Side-chain substitutions in a nanobody against DnaD

Target: putative DNA replication protein DnaD; the sequence shown may be one domain of it.

Target sequence, numbered from 1: MTEGKVNRSMSVIKNLIEQLNDSEEAIGFPKSLLKNYIKIGIKPNEWSLYCLIETLQKEGKEVPHQSELAEMLDMSTRNVQVMIADLKNKGLLETKVIKRENRTIYNFKPMIDMANRYEQLTS

Starting nanobody, numbered straight along the chain from 1: QVQLQESGGGLVQAGGSLRLSCAASGRSPIILAVGWFRQAPGKEREFVATVNTLGGHKVYADFVKGRFTLSRDNAKNMVYLQMNSLKPEDTAVYYCGAGERLDNIFDPGSYDYWGQGTQVTVSS

This is the structural model for those sequences.
Amino acid sequence: MTEGKVNRSMSVIKNLIEQLNDSEEAIGFPKSLLKNYIKIGIKPNEWSLYCLIETLQKEGKEVPHQSELAEMLDMSTRNVQVMIADLKNKGLLETKVIKRENRTIYNFKPMIDMANRYEQLTS
Amino acid sequence: QVQLQESGGGLVQAGGSLRLSCAASGRSPIILAVGWFRQAPGKEREFVATVNTLGGHKVYADFVKGRFTLSRDNAKNMVYLQMNSLKPEDTAVYYCGAGERLDNIFDPGSYDYWGQGTQVTVSS
Repeated sequence: MTEGKVNRSMSVIKNLIEQLNDSEEAIGFPKSLLKNYIKIGIKPNEWSLYCLIETLQKEGKEVPHQSELAEMLDMSTRNVQVMIADLKNKGLLETKVIKRENRTIYNFKPMIDMANRYEQLTS
Repeated sequence: QVQLQESGGGLVQAGGSLRLSCAASGRSPIILAVGWFRQAPGKEREFVATVNTLGGHKVYADFVKGRFTLSRDNAKNMVYLQMNSLKPEDTAVYYCGAGERLDNIFDPGSYDYWGQGTQVTVSS
């Protein structure tokens, strides 16, 4: 049971690494966000969630359901839900549910804007 | 150290309005959250409303949503709480809190600096 779950997580990580190694699909993260995410209230696990979701969205891929995100991150579905709610309550994330397609679009512009503002205040 | 001073409390009839002010002074670390909490006698300090200072995002407790409005004047380092349609159950000491991080914004323990409080009394 534990070994099976570890193998799935490693397979998800390997698939992500392969996507990132595709020749013309390098994904960059804003430097201000990377430097300041803890300070503006993004927890390390929430940073991992951001990296995963934003990479998928920038590559034009549909973000999987929260249970699949949880599997990719080796977390419970409830834990992923709590992380998303925490980011939304802090004004760091906006979401739009598209009910006809049963999927969610994640807008991370708010956290990037806040990181940029924090950088300006501390420069 | 940040120094916070609340003002604007007082006695008001039910249905009335008050505007609370929170003035910040002193040497400022970067403050990311400014919130209002209240404490009635014998009760724990209770979340009322908070604002994220970087983006201006505001969150209100369910019991005050629609009646209270946060606003800020950054030039004066002021945060205001406009309280309308006041009820006797709003009677409490209101505290302004400021936090250097956006941790658990509903938890008073996540705020690093506090004012002395201002009494709000709503009579029936």

The structures and the binding outcomes described here are all computed predictions of interface quality, with no experiment behind them.

1. The first mutant carries L54->F in CDR2. In the starting design, the L54 side chain rests against M114 and Y118 of the target, while its backbone hydrogen-bonds to target R117. All told, the L54->F variant is predicted to bind the target more strongly, so F54 is kept and this mutant becomes the reference. F54 now lies against target M114, R117 and L121. Elsewhere, binder H57 gains a side-chain hydrogen bond to the backbone of K88, and L102 pairs backbone to backbone with I40 and reaches L92. A likely reason is that the larger aromatic ring covers more of the oily surface here.

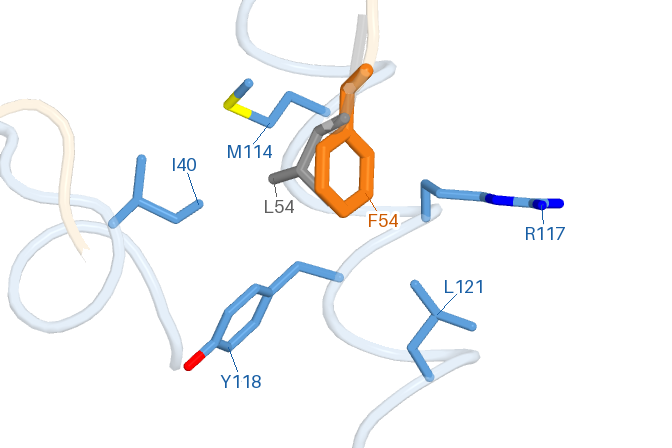
Close-up of L54->F, with the old side chain in gray, the new one in orange and target residues I40, M114, R117, Y118 and L121 in blue. In every panel, a dashed line is a polar contact in that particular model; the description keeps to bonds found in a majority of the models.

2. The next mutant combines I30->V/L32->F/I105->T/F106->M. In the reference, binder I30 sits on target Y118 and L121, L32 on I40 and Y118, I105 on N89 and K90, and F106 on N89. Adding all four substitutions should, by prediction, make binding much weaker, and the reference stands. The model settles on no trustworthy arrangement, so there are no new contacts to read. Threonine is smaller and more polar than isoleucine, which may cost packing at 105, but the four effects cannot be separated.

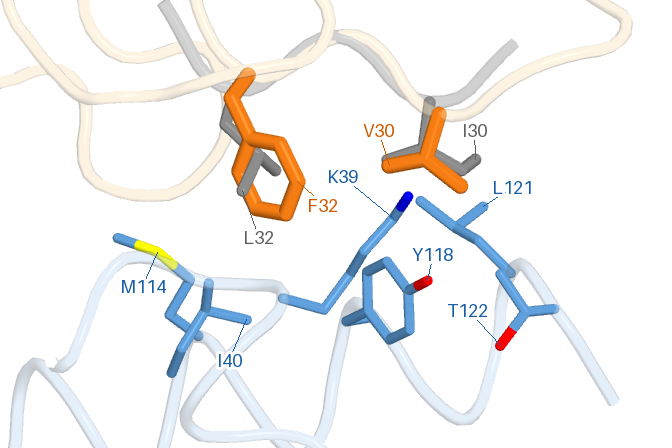
Close-up of I30->V and L32->F near target residues I40, M114, Y118 and L121.

3. This mutant carries I30->V/V59->Y/R101->N/L102->F. Binder I30 covers target Y118 and L121, V59 leans on N89, and R101 only grazes the stretch from I38 to G41. L102 does more: its backbone bonds with I40 and K90, and its side chain packs against K90, L92 and M114. The combination is predicted to be highly unfavorable for binding, and the reference is unchanged. Its placement on the target is too uncertain to interpret. Phenylalanine may be too bulky for the space L102 fills, though any of the other changes could contribute.

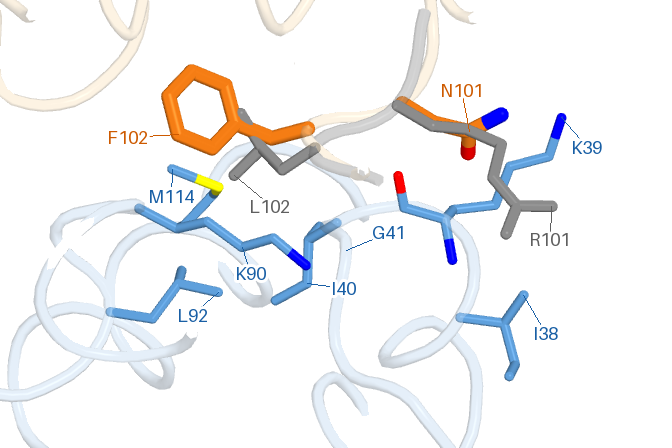
Close-up of R101->N and L102->F near target residues I38, I40, K90, L92 and M114.

4. Here the substitutions are L32->T/H57->W/R101->K/L102->A. Binder L32 packs against target I40 and Y118. The H57 side chain hydrogen-bonds to the backbone of K88 and rests on G91. R101 skims I38 to G41, and L102 holds I40, K90, L92 and M114 as before. Taken as a set, these changes may well, on the model's estimate, leave the mutant binding far less tightly than the reference, which stays in place. No dependable contacts can be assigned. Two leucines give way to smaller side chains, one of them polar, so lost oily packing is a plausible cause; the role of W57 stays unknown.

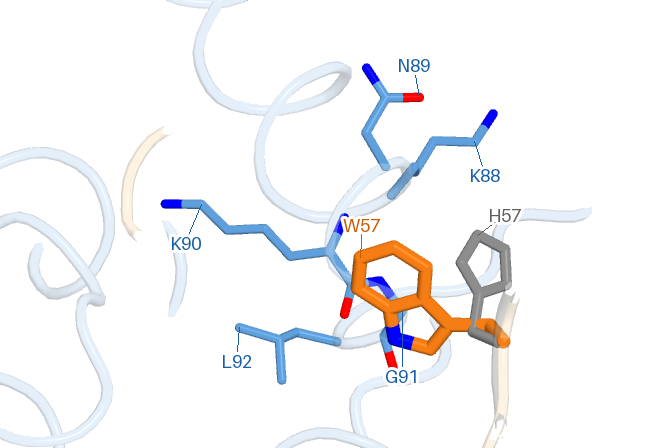
Close-up of H57->W, laid onto the earlier design's pose, near target residues K88, N89, K90, G91 and L92.

5. This mutant brings F54->H/L102->I/I105->M/F106->I. In the reference, binder F54 covers target M114, R117 and L121; L102 packs against K90, L92 and M114 while its backbone bonds with I40 and K90; I105 meets N89 and K90; and F106 lies on N89. The predicted interface is likely far worse than that of the reference, so none of the four is kept. The modelled pose is not firm enough to show what replaces the old contacts. Histidine is more polar than phenylalanine and may suit the oily surface around M114 and L121 less well, but the test does not isolate it.

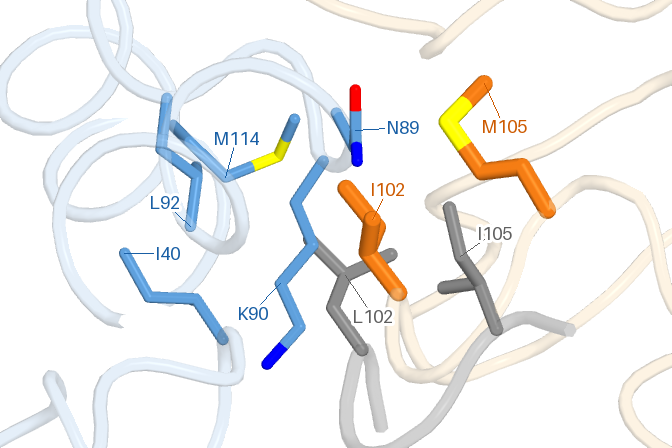
Close-up of L102->I and I105->M near target residues I40, N89, K90, L92 and M114.

6. Now the set is L32->A/V59->I/L102->R/F106->Y. Binder L32 touches target I40 and Y118, V59 and F106 both lean on N89, and L102 sits among K90, L92 and M114 with backbone bonds to I40 and K90. Carrying these substitutions, the complex appears far less stable in the model than the reference, which remains unchanged. Again, no reliable new contacts emerge. R102 would put a positive charge close to target K90, a likely source of repulsion, although the other three changes may matter too.

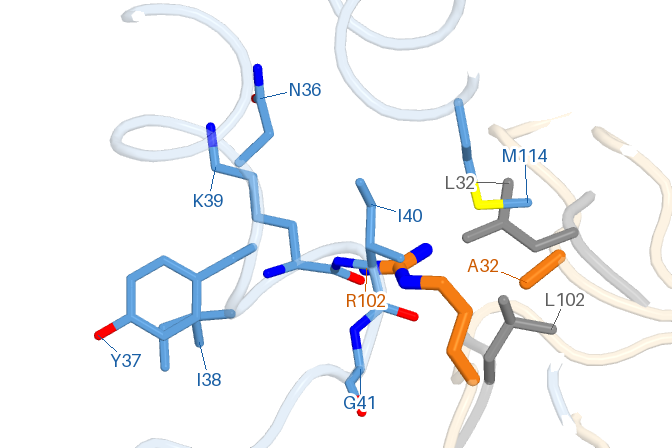
Close-up of L32->A and L102->R, laid onto the earlier design's pose, near target residues I38, K39, I40 and M114.

7. A single substitution, F106->A, tests the CDR3 side chain that rests on target N89. All told, the F106->A variant is predicted to bind the target far more weakly, and F106 stays. The mutant's pose is too unsure to read. Because nothing else changes, the loss can be assigned to this position: alanine removes the whole aromatic ring, and probably the packing that went with it.

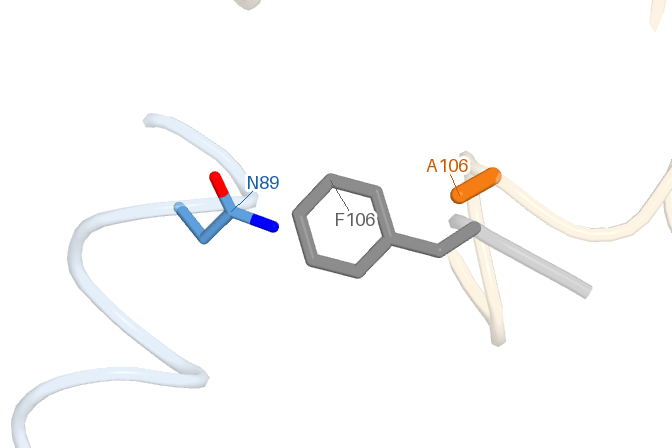
Close-up of F106->A near target residue N89.

8. This mutant has S28->T/R101->K/N104->D/I105->V. Binder S28 and N104 have no steady contact with the target, R101 brushes I38 to G41, and I105 packs against N89 and K90. Adding the four substitutions should, by prediction, make binding weaker, and the reference holds. K101 now grazes only I38 and K39, D104 skims K90, and V105 merely brushes N89 and K90. The backbone bonds from L102 to I40 and from D103 to K90 disappear. Valine's smaller side chain may explain the looser contact at 105, but not necessarily the whole loss.

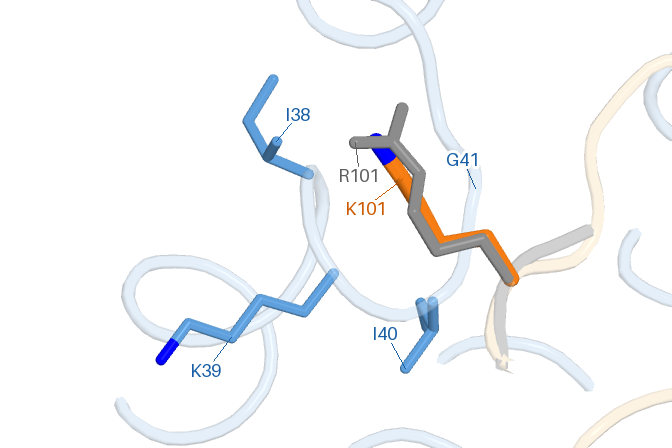
Close-up of R101->K near target residues I38, K39, I40 and G41.

9. The next set is I30->F/F54->I/L102->Y/I105->N. Binder I30 covers target Y118 and L121, F54 covers M114, R117 and L121, L102 packs on K90, L92 and M114 with backbone bonds to I40 and K90, and I105 meets N89 and K90. Together these changes are predicted to be highly unfavorable for binding, and none is carried forward. The model offers no confident replacement contacts. Asparagine is polar where isoleucine was oily, which may weaken packing at 105; the shares of the other changes are unknown.

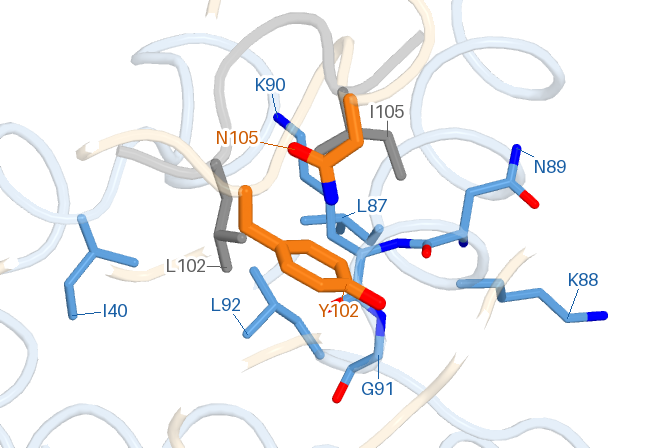
Close-up of L102->Y and I105->N, laid onto the earlier design's pose, near target residues I40, N89, K90 and L92.

10. I105->R is made alone, replacing the isoleucine that packs against target N89 and K90. Taken alone, the I105->R variant may well, according to the model, bind the target far less tightly than the reference, so I105 remains. The R105 side chain does hydrogen-bond to the backbone of N89 and lies on K90. H57 now leans on N89 and D103 on G41, but H57 loses its bond to the K88 backbone, and the backbones of L102 and D103 lose theirs to K90. Placing a positive charge beside K90 is a likely penalty.

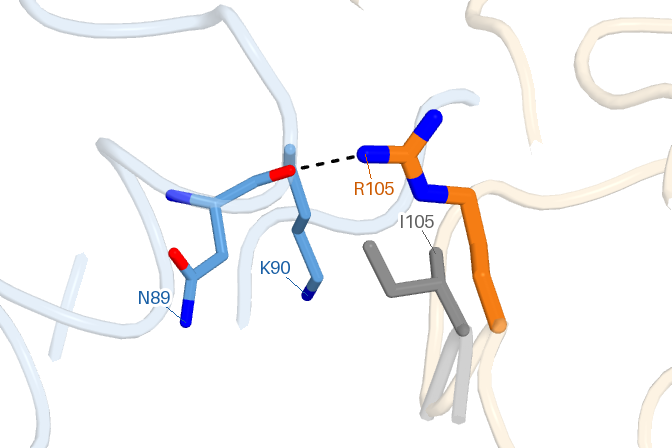
Close-up of I105->R near target residues N89 and K90.

11. D103->G changes a CDR3 residue whose backbone hydrogen-bonds to target K90. The predicted interface is likely better than that of the reference, so G103 is kept and this mutant becomes the new reference. G103 only skims K90, while binder N52 now packs against M114. These contacts do not fully explain the gain. Glycine's greater backbone freedom may help the loop settle, but that is only a possibility.

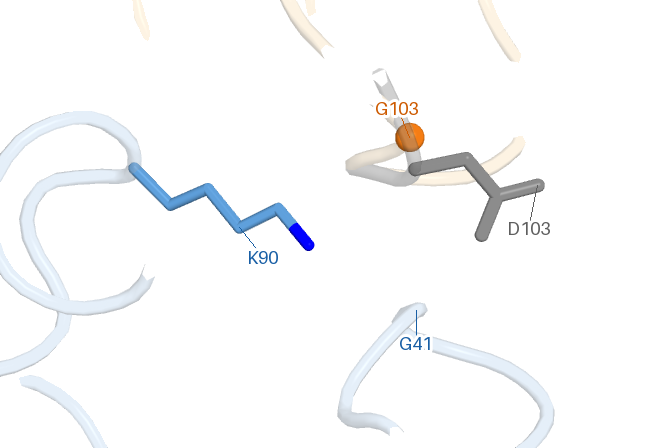
Close-up of D103->G near target residues G41 and K90.

12. R101->K is now tried alone. In the current reference, the R101 side chain hydrogen-bonds to the backbone of target I38 and packs on G41. Carrying R101->K, the complex appears less stable in the model than the reference, so R101 stays for now. K101 moves onto K39, and binder L32 and L102 both lose their packing on M114. That lost oily contact is a likely part of the cost.

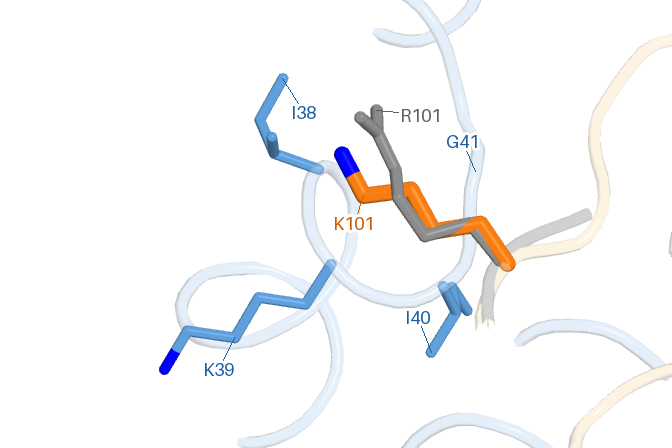
Close-up of R101->K near target residues I38, K39, I40 and G41.

13. This mutant combines P29->V/G55->T/R101->K/S110->G. Binder P29, G55 and S110 have no steady contact with the target; R101 bonds to the I38 backbone and packs on G41. All told, the combined variant is predicted to bind the target more strongly, and all four substitutions enter the new reference. K101 now packs on I40 and G41, T55 lightly touches G91 and P110, and the H57 side chain gains a bond to the N89 backbone. K101 may benefit from a better position than it had alone, but the gain cannot be credited to any one change.

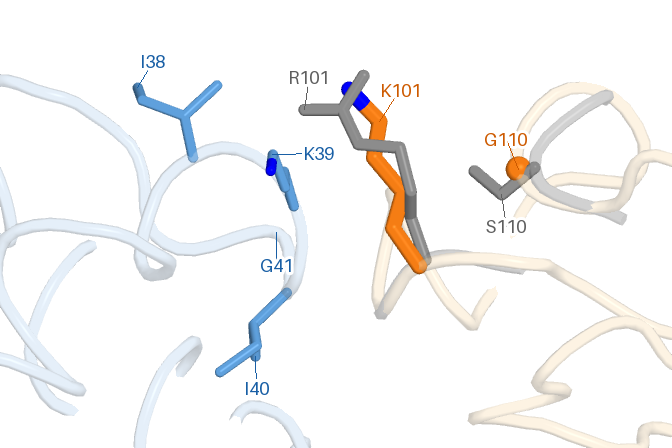
Close-up of R101->K and S110->G near target residues I38, K39, I40 and G41.

14. The set here is L32->I/K101->R/L102->F/F106->L. Binder L32 packs on target I40, M114 and Y118, K101 on I40 and G41, and F106 on N89. L102 covers I40, K90, L92 and M114, with backbone bonds to I40 and K90. Adding these substitutions should, by prediction, make binding much weaker, and the reference is retained. I32 shifts to K39 and Y118, R101 to K39, and F102 to K90 with a backbone pairing to K39, while L106 loses steady contact. H57 and T55 pick up some new contacts, but N52 loses its bond to the K90 backbone. Losing the ring at 106 may contribute, though the test cannot single it out.

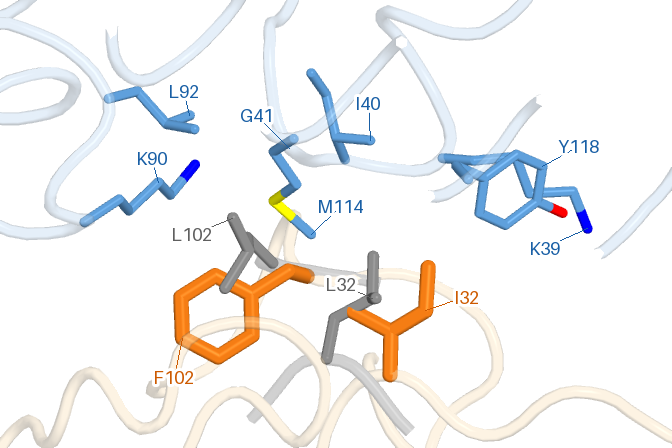
Close-up of L32->I and L102->F near target residues K39, I40, K90, L92, M114 and Y118.

15. F54->L restores the original residue at 54, where F54 now packs on target M114, R117, Y118 and L121. This substitution is predicted to be highly unfavorable for binding, so F54 stays. L54 keeps M114 and Y118 and regains its backbone bond to R117. T55 moves onto M114, but K101 lets go of I40 and G41, and L102 loses its backbone pairing with I40. The smaller, non-aromatic side chain probably covers the oily surface less well.

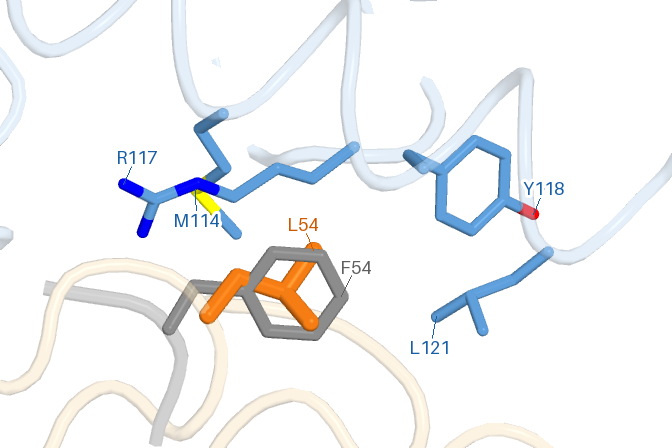
Close-up of F54->L near target residues M114, R117, Y118 and L121.

16. S28->T changes a CDR1 residue with no steady contact with the target. Taken alone, the S28->T variant may well, in the model's estimate, bind the target about as tightly as the reference; S28 is kept. T28 makes no steady contact either, which fits a small, similar side chain lying away from the interface.

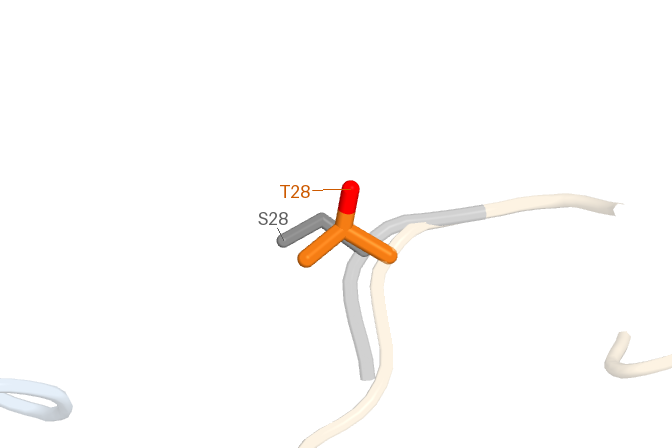
Close-up of S28->T, with no target residue close enough to be drawn.

17. N52->R replaces a CDR2 residue whose side chain hydrogen-bonds to the backbone of target K90 and packs on M114. The predicted interface is likely far worse than that of the reference, so N52 remains. The new pose is too uncertain to show where R52 goes. A longer, positively charged side chain near K90 is a plausible problem.

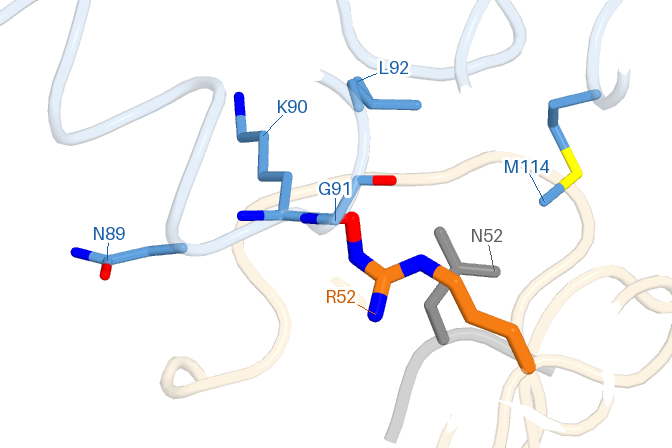
Close-up of N52->R near target residues N89, K90, G91, L92 and M114.

The best design overall is the mutant from paragraph 13, carrying L54->F, D103->G, P29->V, G55->T, R101->K and S110->G. It is predicted to bind far better than the starting nanobody.

Final design: QVQLQESGGGLVQAGGSLRLSCAASGRSVIILAVGWFRQAPGKEREFVATVNTFTGHKVYADFVKGRFTLSRDNAKNMVYLQMNSLKPEDTAVYYCGAGEKLGNIFDPGGYDYWGQGTQVTVSS

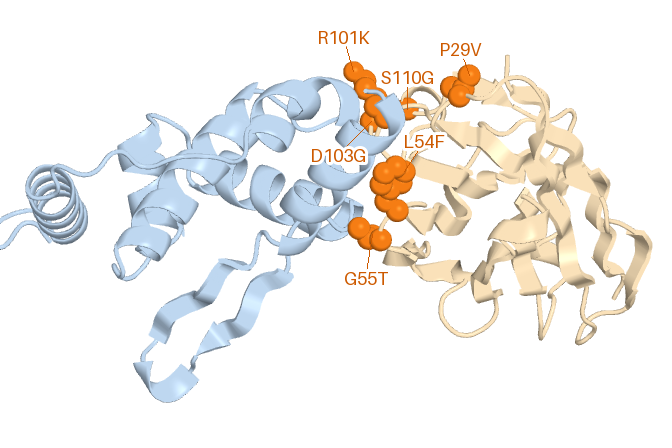
The whole final complex, with the target in pale blue, the binder in pale orange and the side chains that differ from the start as orange spheres.

What this target wants from a binder

The predictions favor an oily, well-filled contact with target I40, M114, Y118 and L121, joined to hydrogen bonds along the backbone from K88 to K90. Position 54 wants a large aromatic side chain: phenylalanine improves on leucine, and going back is costly. Position 106 also favors phenylalanine, since alanine alone is costly there. At 105, isoleucine suits the surface by N89 and K90, and arginine does not. At 52, asparagine is compact and can hydrogen-bond, and arginine again fares badly.

Leucine at 102 and oily residues at 30 and 32 look worth keeping, but their replacements were only tested in groups. The same doubt covers H57 and V59. Glycine is favored at 103. Lysine at 101 depends on its surroundings: it is unfavorable alone, yet present in the best combination. Position 28 appears tolerant of a small change. Above all, the predictions advise against adding positive charge near K90 or trimming the side chains that fill the oily contact.